The starting design is an antibody Fv that sits across a surface of helices and loops on the type II restriction enzyme NspV, with all three VH CDRs engaged and VL holding one edge. Residues are numbered sequentially along each chain, rather than by an antibody scheme.

Target: TILTIEALRTEAAIFSAAESIHPEPLLYGVTDGKAVGTYIEQKFRLYLKEHYEFVQGNSASGIDFPGLLVDVKVTSIRQPQSSCPFKSARQKIFGLGYSLLIFVYDKIDNSTNRTATLNILHTIYVSAERTADFQMTRGIRNILANEGNKDDLIAFMSDRNLPVDEIEAGNVADEILRNPPMQGFLTISNALQWRLQYGRVIERAGQEDGILTVYRNNP

Starting design: VH: QVQLVESGGGVVQPGRSLRLSCTASGFTFSDYAMHWVRQAPAKGLEWVAVIWYDGSYKYYADSVKGRFTFSRDNSQDTLYLQLNSLRPEDTAVYYCARHPLYSGSKYGAFDIWGQGTMVTVSS VL: AIRMTQSPSSFSASTGDRVTITCRASQDISSYVAWYQQKSGKAPKFLIYAASTLQSGVPSRFSGSGSGTDFTLTINSLQSEDFATYYCQQYYSTPYTFGQGTRVEIT

Co-folded model of the target and the binder:
Amino acid sequence: TILTIEALRTEAAIFSAAESIHPEPLLYGVTDGKAVGTYIEQKFRLYLKEHYEFVQGNSASGIDFPGLLVDVKVTSIRQPQSSCPFKSARQKIFGLGYSLLIFVYDKIDNSTNRTATLNILHTIYVSAERTADFQMTRGIRNILANEGNKDDLIAFMSDRNLPVDEIEAGNVADEILRNPPMQGFLTISNALQWRLQYGRVIERAGQEDGILTVYRNNP
Amino acid sequence: QVQLVESGGGVVQPGRSLRLSCTASGFTFSDYAMHWVRQAPAKGLEWVAVIWYDGSYKYYADSVKGRFTFSRDNSQDTLYLQLNSLRPEDTAVYYCARHPLYSGSKYGAFDIWGQGTMVTVSS
Amino acid sequence: AIRMTQSPSSFSASTGDRVTITCRASQDISSYVAWYQQKSGKAPKFLIYAASTLQSGVPSRFSGSGSGTDFTLTINSLQSEDFATYYCQQYYSTPYTFGQGTRVEIT
């Protein structure tokens, strides 16, 4: 069966429920968030391979499901963040260029039993347009709502230290006027790589178009 | 055909070392955690060690901790177990076994076993 | 470590007999029990996982049951190829542990 985004979301919910109660003795004592993330991404991929056909990601493509333009992120509820490669400053305005499927876990080690449980508390699908920076898109949308012009947009981007030169700032401002961005819901920090913070999408899942609750652990 | 083949067993004196190998074929080796399990003559099965799919984490039974070292080479689809400071109680057939890493009730059971390699430690 | 205690240690039986082997865990391990068959000089063969689910290709005369601490392997009509040693194994936590084995012998 060919994997679709709808099937991906359905299967992610089933996977999340199973992983939330399943003992993970190989995760006992593992404190490296990247190791936990890669472990769960691999399990999810293998889970899907039993019944679905899809193009798998590699280092060249940079995302886990390039045929669907979806990347998987696995993060701790205690500090829900990850990184991704910087491609363009435009990503803070228009989004990453792909959707996110985010598994948010709380890992509990049991030292008496020498095992762990990786409780998945939230699984969230964020459409590509919602992956832009919250503050950047809010400011731009406010400028547009008050009938701001190209110079107002350029001044705002400069004030916020968007890493663009004068020519690119002009091009981005023109693009904003032609195709106003949607409100983004990530927090994206400027660095050599983007640092993505997910607190807001966790809070708003199910309350915004394009920020979907795929799974939630009912306490 | 999914297959695991162990090698490197032999007869050695106490205090000596051996290196066991396990070669995998017929599946994507780097997708799986792998284990060693041993069986002393006319005795039951004893779990020895596990290694993650990428070799980054390893866990050992207390009886071998500090003496045995587990490693893998995913480019050659091969596992290695370095057996140091061997003792007579290490005498056993050593099996490698595959640990499926997918969701479901099969997780953690050993679905594929090799045929084993014999290690005898005697003076 | 979680101890797995099998009983009986050995059992003499004839073809056609119903054979029951029990395995008790020293703590609640939910259903994370596997069963293996081992013939002399051979590697163990995977029979049952999750206490009761048969591996593909295993004859339906084999069945497993149990949850928590008490588990059972049943062979409903023993065949000549079933004379072997059977092991239970917990995969709830490391170190993974096996029962001591139950040898099923021909009378």
């Amino acid at each position: 069966t060919i994997l679709t985004i709808e099937a991906l979301r359905t299967e992610a919910a089933i996977f999340s429920a199973a992983e939330s109660i399943h003992p993970e003795p190989l995760l006992y004592g593992v404190t490296d968030g990247k190791a936990v993330g890669t472990y769960i991404e691999q399990k999810f991929r293998l889970y899907l391979k039993e019944h679905y056909e899809f193009v798998q990601g590699n280092s060249a493509s940079g995302i886990d499901f390039p045929g669907l333009l979806v990347d998987v992120k696995v993060t701790s509820i205690r500090q829900p963040q990850s990184s991704c490669p910087f491609k363009s400053a435009r990503q803070k305005i228009f989004g990453l260029g792909y959707s996110l499927l985010i598994f948010v876990y709380d890992k509990i080690d049991n030292s008496t039993n020498r095992t762990a449980t990786l409780n998945i508390l939230h699984t969230i699908y964020v459409s590509a347009e919602r992956t832009a920076d919250f503050q950047m898109t809010r400011g731009i949308r406010n400028i547009l709502a008050n009938e701001g012009n190209k110079d107002d947009l350029i001044a705002f981007m400069s004030d916020r230290n968007l890493p663009v030169d004068e020519i690119e700032a002009g091009n981005v401002a023109d693009e904003i006027l032609r195709n106003p961005p949607m409100q983004g819901f990530l927090t994206i920090s400027n660095a050599l790589q983007w640092r993505l913070q997910y607190g807001r999408v966790i809070e708003r899942a199910g309350q915004e178009d394009g920020i979907l609750t795929v799974y939630r652990n009912n306490p | 055909q999914v297959q695991l083949v162990e090698s490197g067993g032999g007869v050695v004196q106490p205090g000596r070392s051996l290196r066991l190998s396990c070669t995998a074929s017929g599946f994507t080796f780097s997708d799986y955690a792998m284990h060693w399990v041993r069986q002393a003559p006319a005795k039951g099965l004893e779990w020895v060690a596990v290694i993650w799919y990428d070799g980054s984490y390893k866990y050992y039974a207390d009886s071998v901790k500090g003496r045995f070292t587990f490693s893998r080479d995913n480019s050659q689809d091969t596992l290695y177990l370095q057996l140091n400071s061997l003792r007579p109680e290490d005498t056993a057939v050593y099996y490698c076994a595959r640990h499926p890493l997918y969701s479901g009730s099969k997780y953690g059971a050993f679905d594929i076993w090799g045929q084993g390699t014999m290690v005898t430690v005697s003076s | 470590a979680i101890r797995m205690t099998q009983s009986p240690s050995s059992f003499s039986a004839s073809t056609g007999d119903r054979v029951t082997i029990t395995c008790r865990a020293s703590q609640d391990i939910s259903s994370y029990v596997a069963w293996y068959q081992q013939k002399s000089g051979k590697a163990p063969k995977f029979l049952i996982y999750a206490a009761s689910t048969l591996q593909s290709g295993v004859p339906s005369r084999f069945s497993g049951s149990g949850s928590g601490t008490d588990f059972t392997l049943t062979i409903n009509s023993l065949q000549s190829e079933d004379f072997a040693t059977y092991y239970c194994q917990q995969y709830y936590s490391t170190p993974y542990t096996f029962g001591q084995g139950t040898r099923v012998e021909i009378t």

All the complexes here are predicted, and every effect on binding is judged from those computed interfaces rather than measured. Antibody residues carry a VH or VL label, and unlabelled residues belong to NspV.

VH Trp52 and VH Tyr53 lie against the target's Leu26 to Val30 stretch and the helix bearing Tyr39 and Gln42, while CDR-H3 reaches from His22 across to Glu50. VL covers Pro23 and Pro25 and hydrogen bonds along Asn113 to Thr115. Each mutant is compared with the parent sequence, meaning the best design up to that point.

The first mutant combines VH A33F and Y57N. The alanine only grazes Leu26, and the tyrosine rests on Val30. This pair outperforms the starting design in silico and becomes the parent sequence. VH Phe33 lies against Leu26 and Tyr39, while VH Asn57 makes no lasting contact and VH Trp52 lets go of Leu26. The new ring plausibly fills a hydrophobic space that alanine leaves open, though the effects of the two mutations cannot be separated.

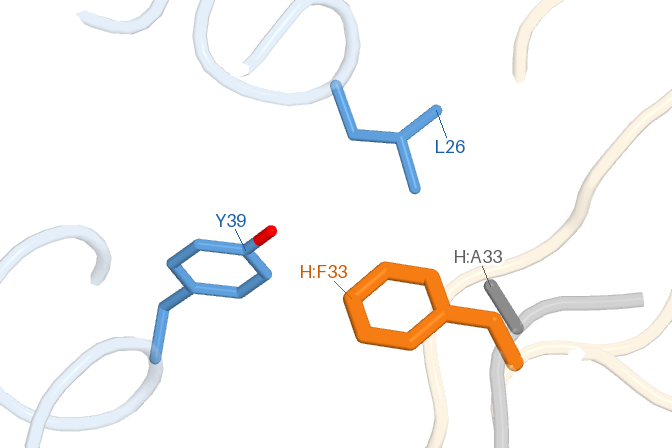
VH A33F beside target Leu26 and Tyr39, with the old side chain in gray, the new one in orange and target residues in blue. In every panel, a dashed line is a polar contact in that particular model; the description keeps to bonds found in a majority of the models.

Next, VH F33A removes that ring from Leu26 and Tyr39, and VH S103T replaces a CDR-H3 serine that just brushes Tyr47. The result is a predicted loss, and neither is kept. VH Ala33 holds nothing steadily, and VH Thr103 only skims His22. The likely reading is that aromatic packing is given up with little in return.

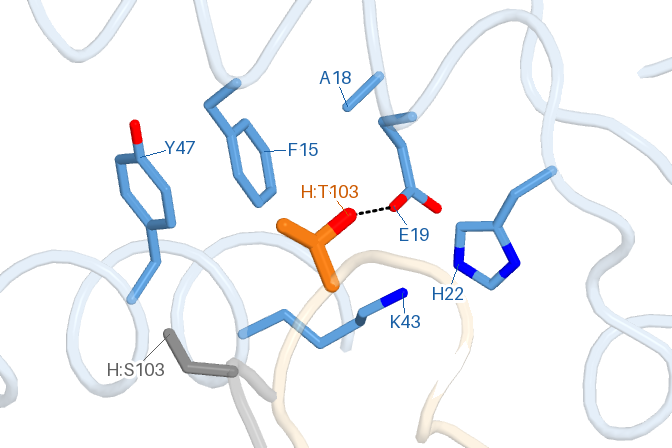
VH S103T near target Phe15, His22 and Tyr47, with the old binder superposed on the new pose.

VH S103W changes the same serine near Tyr47, together with VL Y96Q, which replaces a CDR-L3 tyrosine resting on Pro25. This mutant underperforms by a wide margin in silico and is dropped. It cannot be placed reliably on the target, so there are no new contacts to interpret. Tryptophan may be too bulky here, or the VL ring may be needed, but both explanations are conjecture.

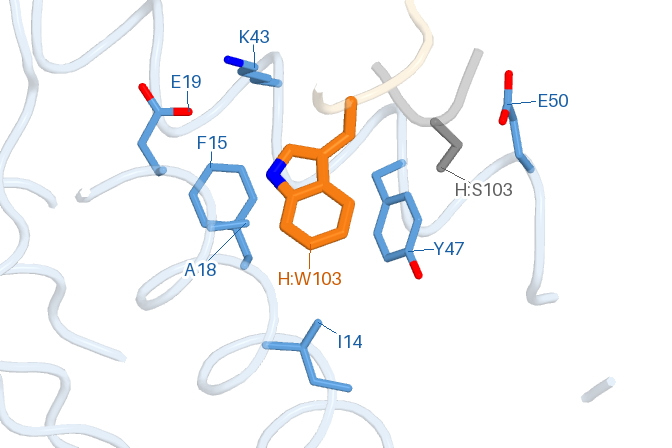
VH S103W with target Phe15, Ala18, Glu19, Lys43 and Tyr47.

In VH N57I with S103M, the outgoing residues are the disengaged CDR-H2 asparagine and, again, the serine at the fringe of Tyr47. Here there is a predicted gain, and both mutations enter the parent sequence. VH Ile57 restores contact with Val30, and VH Met103 settles among Phe15, Ala18, Glu19 and Tyr47. A flexible, nonpolar side chain seems well suited to this patch between helices, as does isoleucine to a valine partner. Either or both could supply the gain.

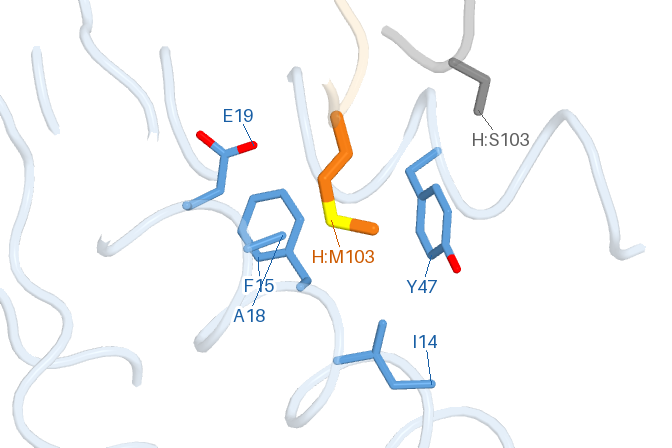
VH S103M with target Phe15, Ala18, Glu19 and Tyr47, the old binder superposed on the new pose.

The next mutant carries VH Y102R, VH M103L and VL S30R. The tyrosine now only grazes Lys43 and Glu50, the methionine occupies the Phe15 patch, and the CDR-L1 serine has no regular partner. The prediction is essentially unchanged, so the parent sequence stays. VH Leu103 keeps the methionine's contacts, VH Arg102 forms a salt bridge with Glu50, and VL Arg30 reaches Pro23 and the Ile21 backbone. Losses elsewhere, including a hydrogen bond from VH Tyr107 to Tyr39, may offset these additions.

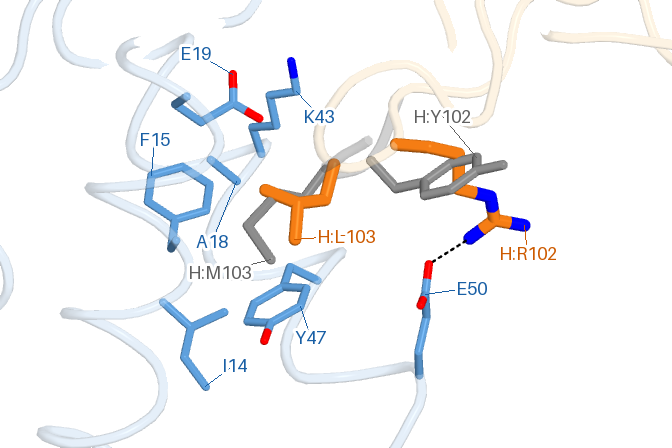
VH M103L and Y102R with target Phe15, Ala18, Lys43, Tyr47 and Glu50.

VH H99R alters a histidine at the base of CDR-H3 that lightly touches Leu26. It comes with VL S30R and Y96F, at the free serine and the tyrosine on Pro25. The combination underperforms in silico and is set aside. VH Arg99 pairs with Glu24, VL Arg30 again reaches Ile21 and Pro23, and VL Phe96 stays on Pro25, but VH Met103 loses Phe15 and Tyr47. Accommodating the new salt bridge may shift the loop away from its hydrophobic seat.

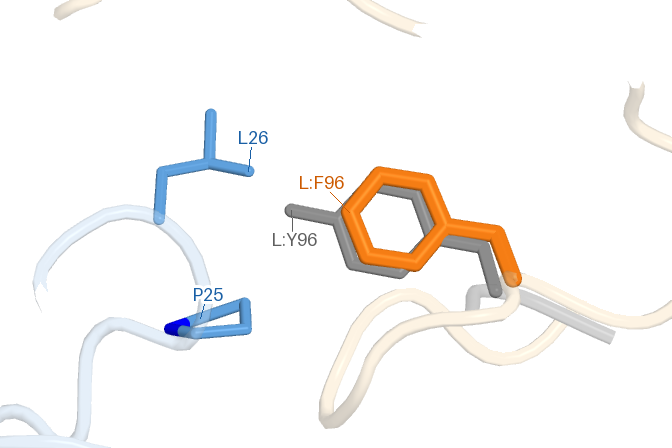
VL Y96F beside target Pro25 and Leu26.

With the same two VL mutations, VH H99Y puts a tyrosine in place of the histidine near Leu26. This comes out level with the parent sequence in silico and is not adopted. VH Tyr99 leans on Leu26, and the VL substitutions make the same contacts as before. Since this mutant and the previous one differ only at VH position 99, the earlier loss points to that arginine. An uncharged ring apparently fits where a long, charged side chain does not.

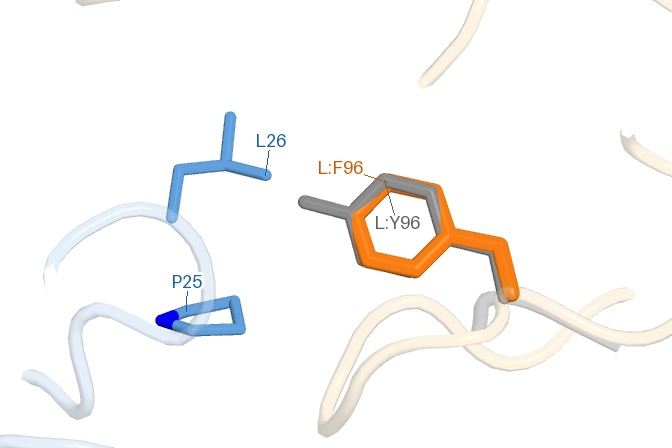
Target Pro25 and Leu26 around VL Y96F.

VL S30R and Y96F are then combined with VH M103L, at the methionine contacting Phe15, Ala18, Glu19 and Tyr47. Neither a gain nor a loss is predicted, and the parent sequence stands. VH Leu103 retains all of these but Glu19, VL Arg30 bonds to the Ile21 backbone, and VL Phe96 covers Pro25 and Leu26. Leucine again looks like a fair hydrophobic substitute, and the hydroxyl of VL Tyr96 looks dispensable.

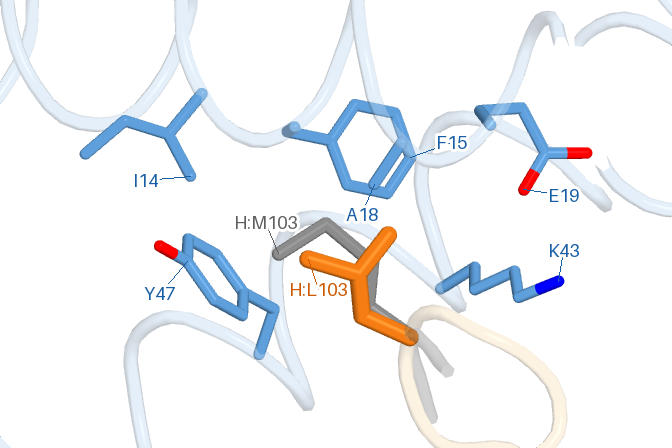
VH M103L with target Phe15, Ala18, Glu19 and Tyr47.

VH F33W, I57N and M103S together change the ring on Leu26 and Tyr39, the isoleucine on Val30 and the methionine in the Phe15 patch. A large predicted loss follows, and none is carried forward. VH Trp33 keeps the ring's contacts and adds Gln42, but VH Asn57 disengages and VH Ser103 hardly reaches its patch. VH Tyr53 and VH Leu101 also lose Tyr39. The bigger ring may crowd its neighbours, compounding the removal of nonpolar contacts, but the blame cannot be apportioned.

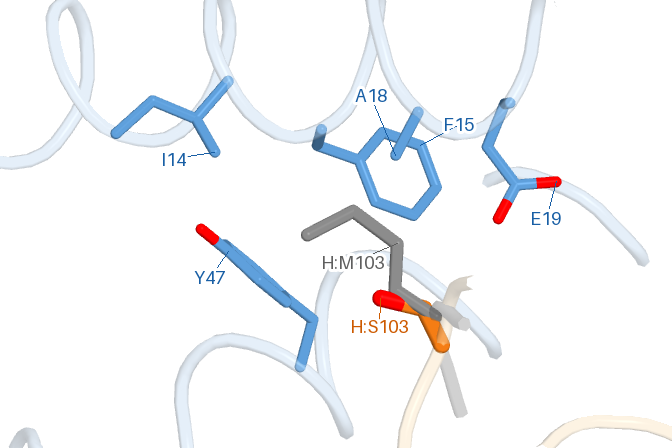
VH M103S with target Phe15, Ala18, Glu19 and Tyr47.

VH Y102R and S105P replace two loosely engaged CDR-H3 residues, the tyrosine near Lys43 and Glu50 and a serine near His22. The mutant outperforms the parent sequence in silico and takes its place. VH Arg102 makes the Glu50 salt bridge, and VH Pro105 sits against His22, while VL Tyr96 eases off Pro25. Proline may both offer a surface to the histidine and stiffen the loop. The same salt bridge appears in an earlier neutral mutant, which suggests that proline contributes, although neither mutation is tested alone.

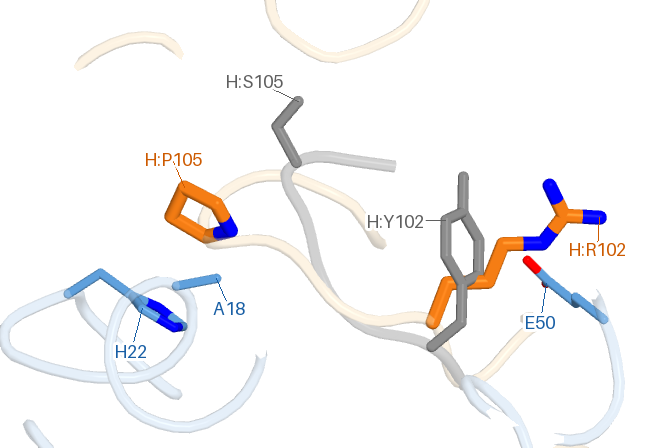
VH Y102R and S105P with target Ala18, His22 and Glu50.

On this background, VH K106D reverses the charge of a lysine with no stable target contact. Alongside it are VL S30R, at the unengaged serine, and VL Y96F, at the tyrosine now just skirting Pro25 and Leu26. The computed outcome is a tie, and nothing is kept. VH Asp106 is as detached as the lysine, so its charge probably matters little. VL Arg30 finds Ile21 and Pro23, and VL Phe96 finds Pro25, without evident benefit.

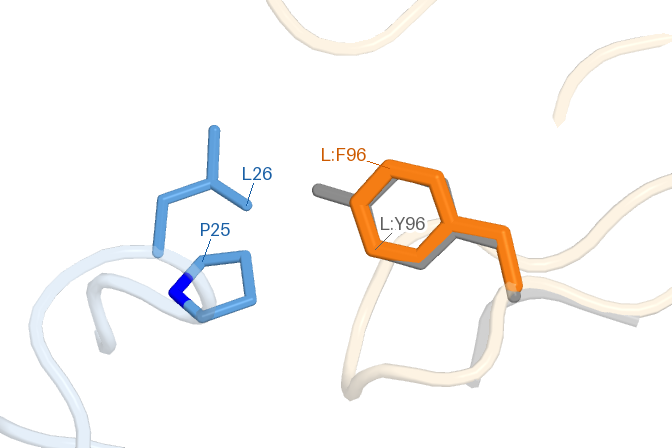
VL Y96F next to target Pro25 and Leu26.

VH P105W swaps the proline on His22 for tryptophan, again with VL S30R and Y96F. In silico it roughly matches the parent sequence, which is retained. VH Trp105 still lies against His22 and the VL pair repeats its contacts, while VH Asp31 loses a hydrogen bond to Gln42. A broad aromatic face against the histidine may make up for whatever rigidity proline provides.

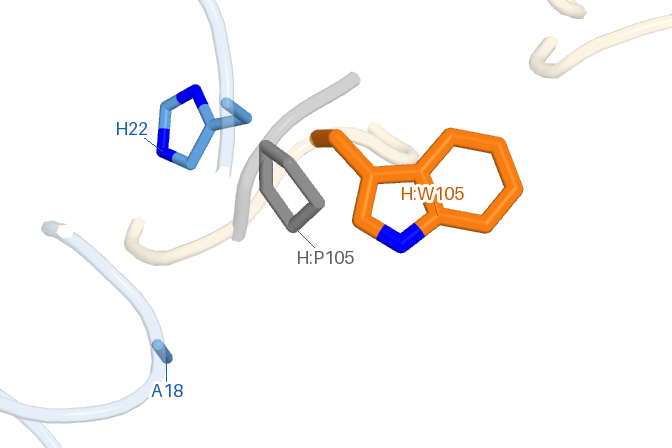
VH P105W with target Ala18 and His22.

VH M103R is a single mutation of the methionine lodged among Phe15, Ala18, Glu19 and Tyr47. It gives a predicted loss, so methionine stays. VH Arg103 still contacts Phe15 and Tyr47, hydrogen bonds to the latter and reaches Glu11 for a salt bridge. However, it gives up Ala18 and Glu19, and VH Arg102 parts from Glu50. The site seems to prefer nonpolar filling, and adjacent arginines may also repel each other.

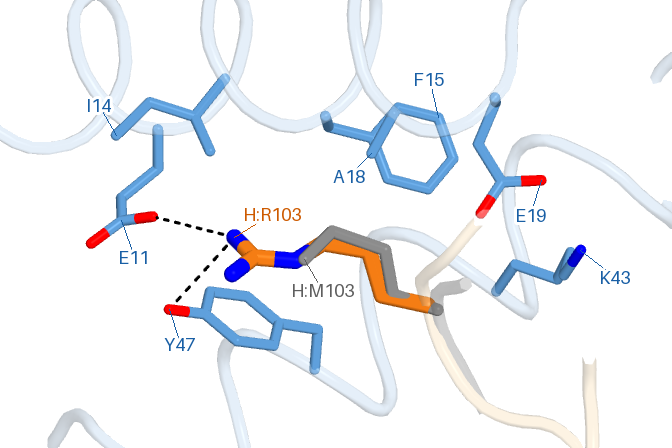
VH M103R with target Glu11, Phe15, Ala18, Glu19 and Tyr47.

VL T94Q changes a CDR-L3 threonine whose backbone hydrogen bonds to Arg114. The effect is neutral in silico, and the threonine is kept. VL Gln94 preserves that bond, as one would expect of a main-chain interaction, and adds another to the Pro25 backbone. VH Tyr53 and VH Tyr59 meanwhile lose some packing, which may cancel any benefit.

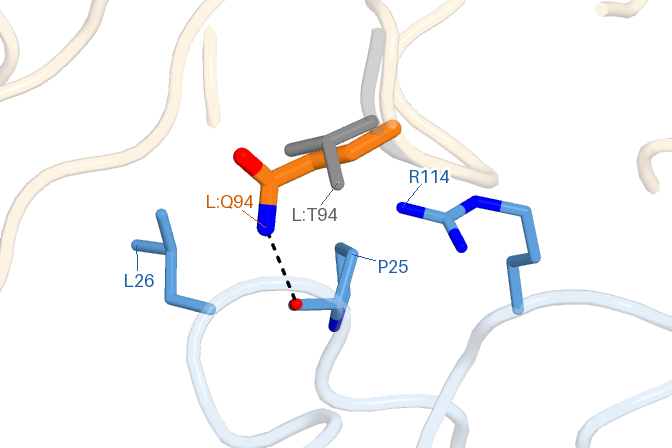
VL T94Q with target Pro25, Leu26 and Arg114.

VH P105L puts leucine in place of the proline on His22, accompanied by VL S30R and Y96F. This mutant probably underperforms in silico, and it is not adopted. VH Leu105 still meets His22, VL Arg30 bonds to Ile21, and VL Phe96 rests on Pro25, so the contacts offer no clear explanation. Leucine may lack both proline's constraint and tryptophan's flat face.

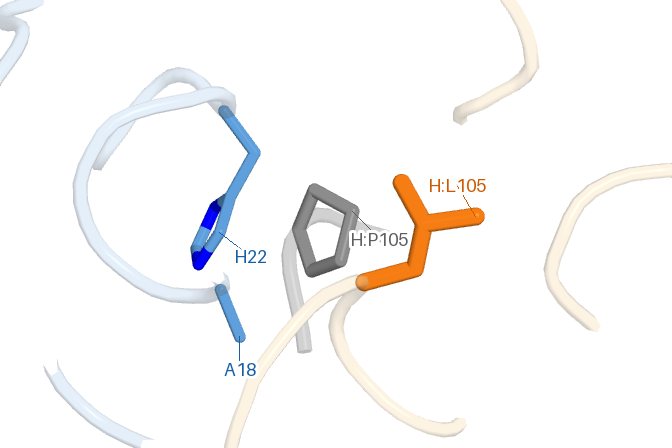
VH P105L with target Ala18 and His22.

The best design overall therefore carries VH A33F, Y57I, Y102R, S103M and S105P, with VL unchanged. It shows a large predicted gain over the start, and its interface is confidently modelled.

Final design: VH: QVQLVESGGGVVQPGRSLRLSCTASGFTFSDYFMHWVRQAPAKGLEWVAVIWYDGSIKYYADSVKGRFTFSRDNSQDTLYLQLNSLRPEDTAVYYCARHPLRMGPKYGAFDIWGQGTMVTVSS VL: AIRMTQSPSSFSASTGDRVTITCRASQDISSYVAWYQQKSGKAPKFLIYAASTLQSGVPSRFSGSGSGTDFTLTINSLQSEDFATYYCQQYYSTPYTFGQGTRVEIT

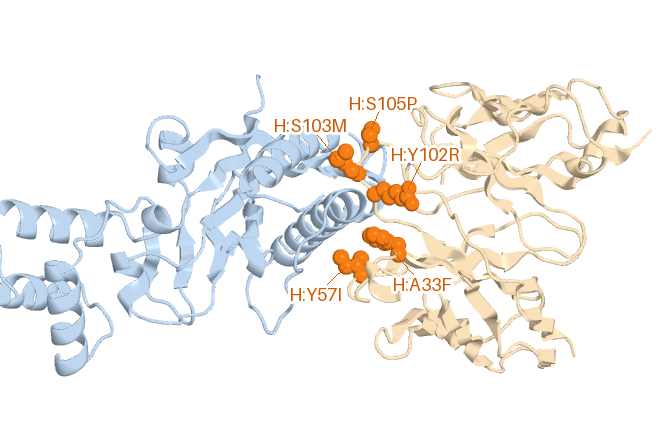
The final complex, with NspV in pale blue, the Fv in pale orange and the side chains that differ from the start as orange spheres.

Against this face of NspV, the predictions favor an aromatic core around Leu26 and Tyr39, built from VH Phe33, VH Trp52, VH Tyr53 and VH Tyr59, flanked by VH Leu101 and by VH Ile57 on Val30. They favor a medium-sized nonpolar side chain, methionine or leucine, at VH 103 against Phe15 and Tyr47, and the pairing of VH Arg102 on Glu50 with VH Pro105 on His22. At the rim, the modelled interface uses VH Asp31 for polar contacts, VL Tyr32 and VL Tyr92 on Pro23, and CDR-L3 hydrogen bonds along Asn113 to Thr115.

The predictions argue against arginine at VH 99 or 103, even though each makes a salt bridge. Less certainly, because they come in combinations, they disfavor alanine or tryptophan at VH 33, small polar residues or tryptophan at VH 103, leucine at VH 105 and glutamine at VL 96. Extra hydrogen bonds from VL 30 or 94 bring no evident predicted gain, so preserving the nonpolar packing should come before adding polar contacts at the edge.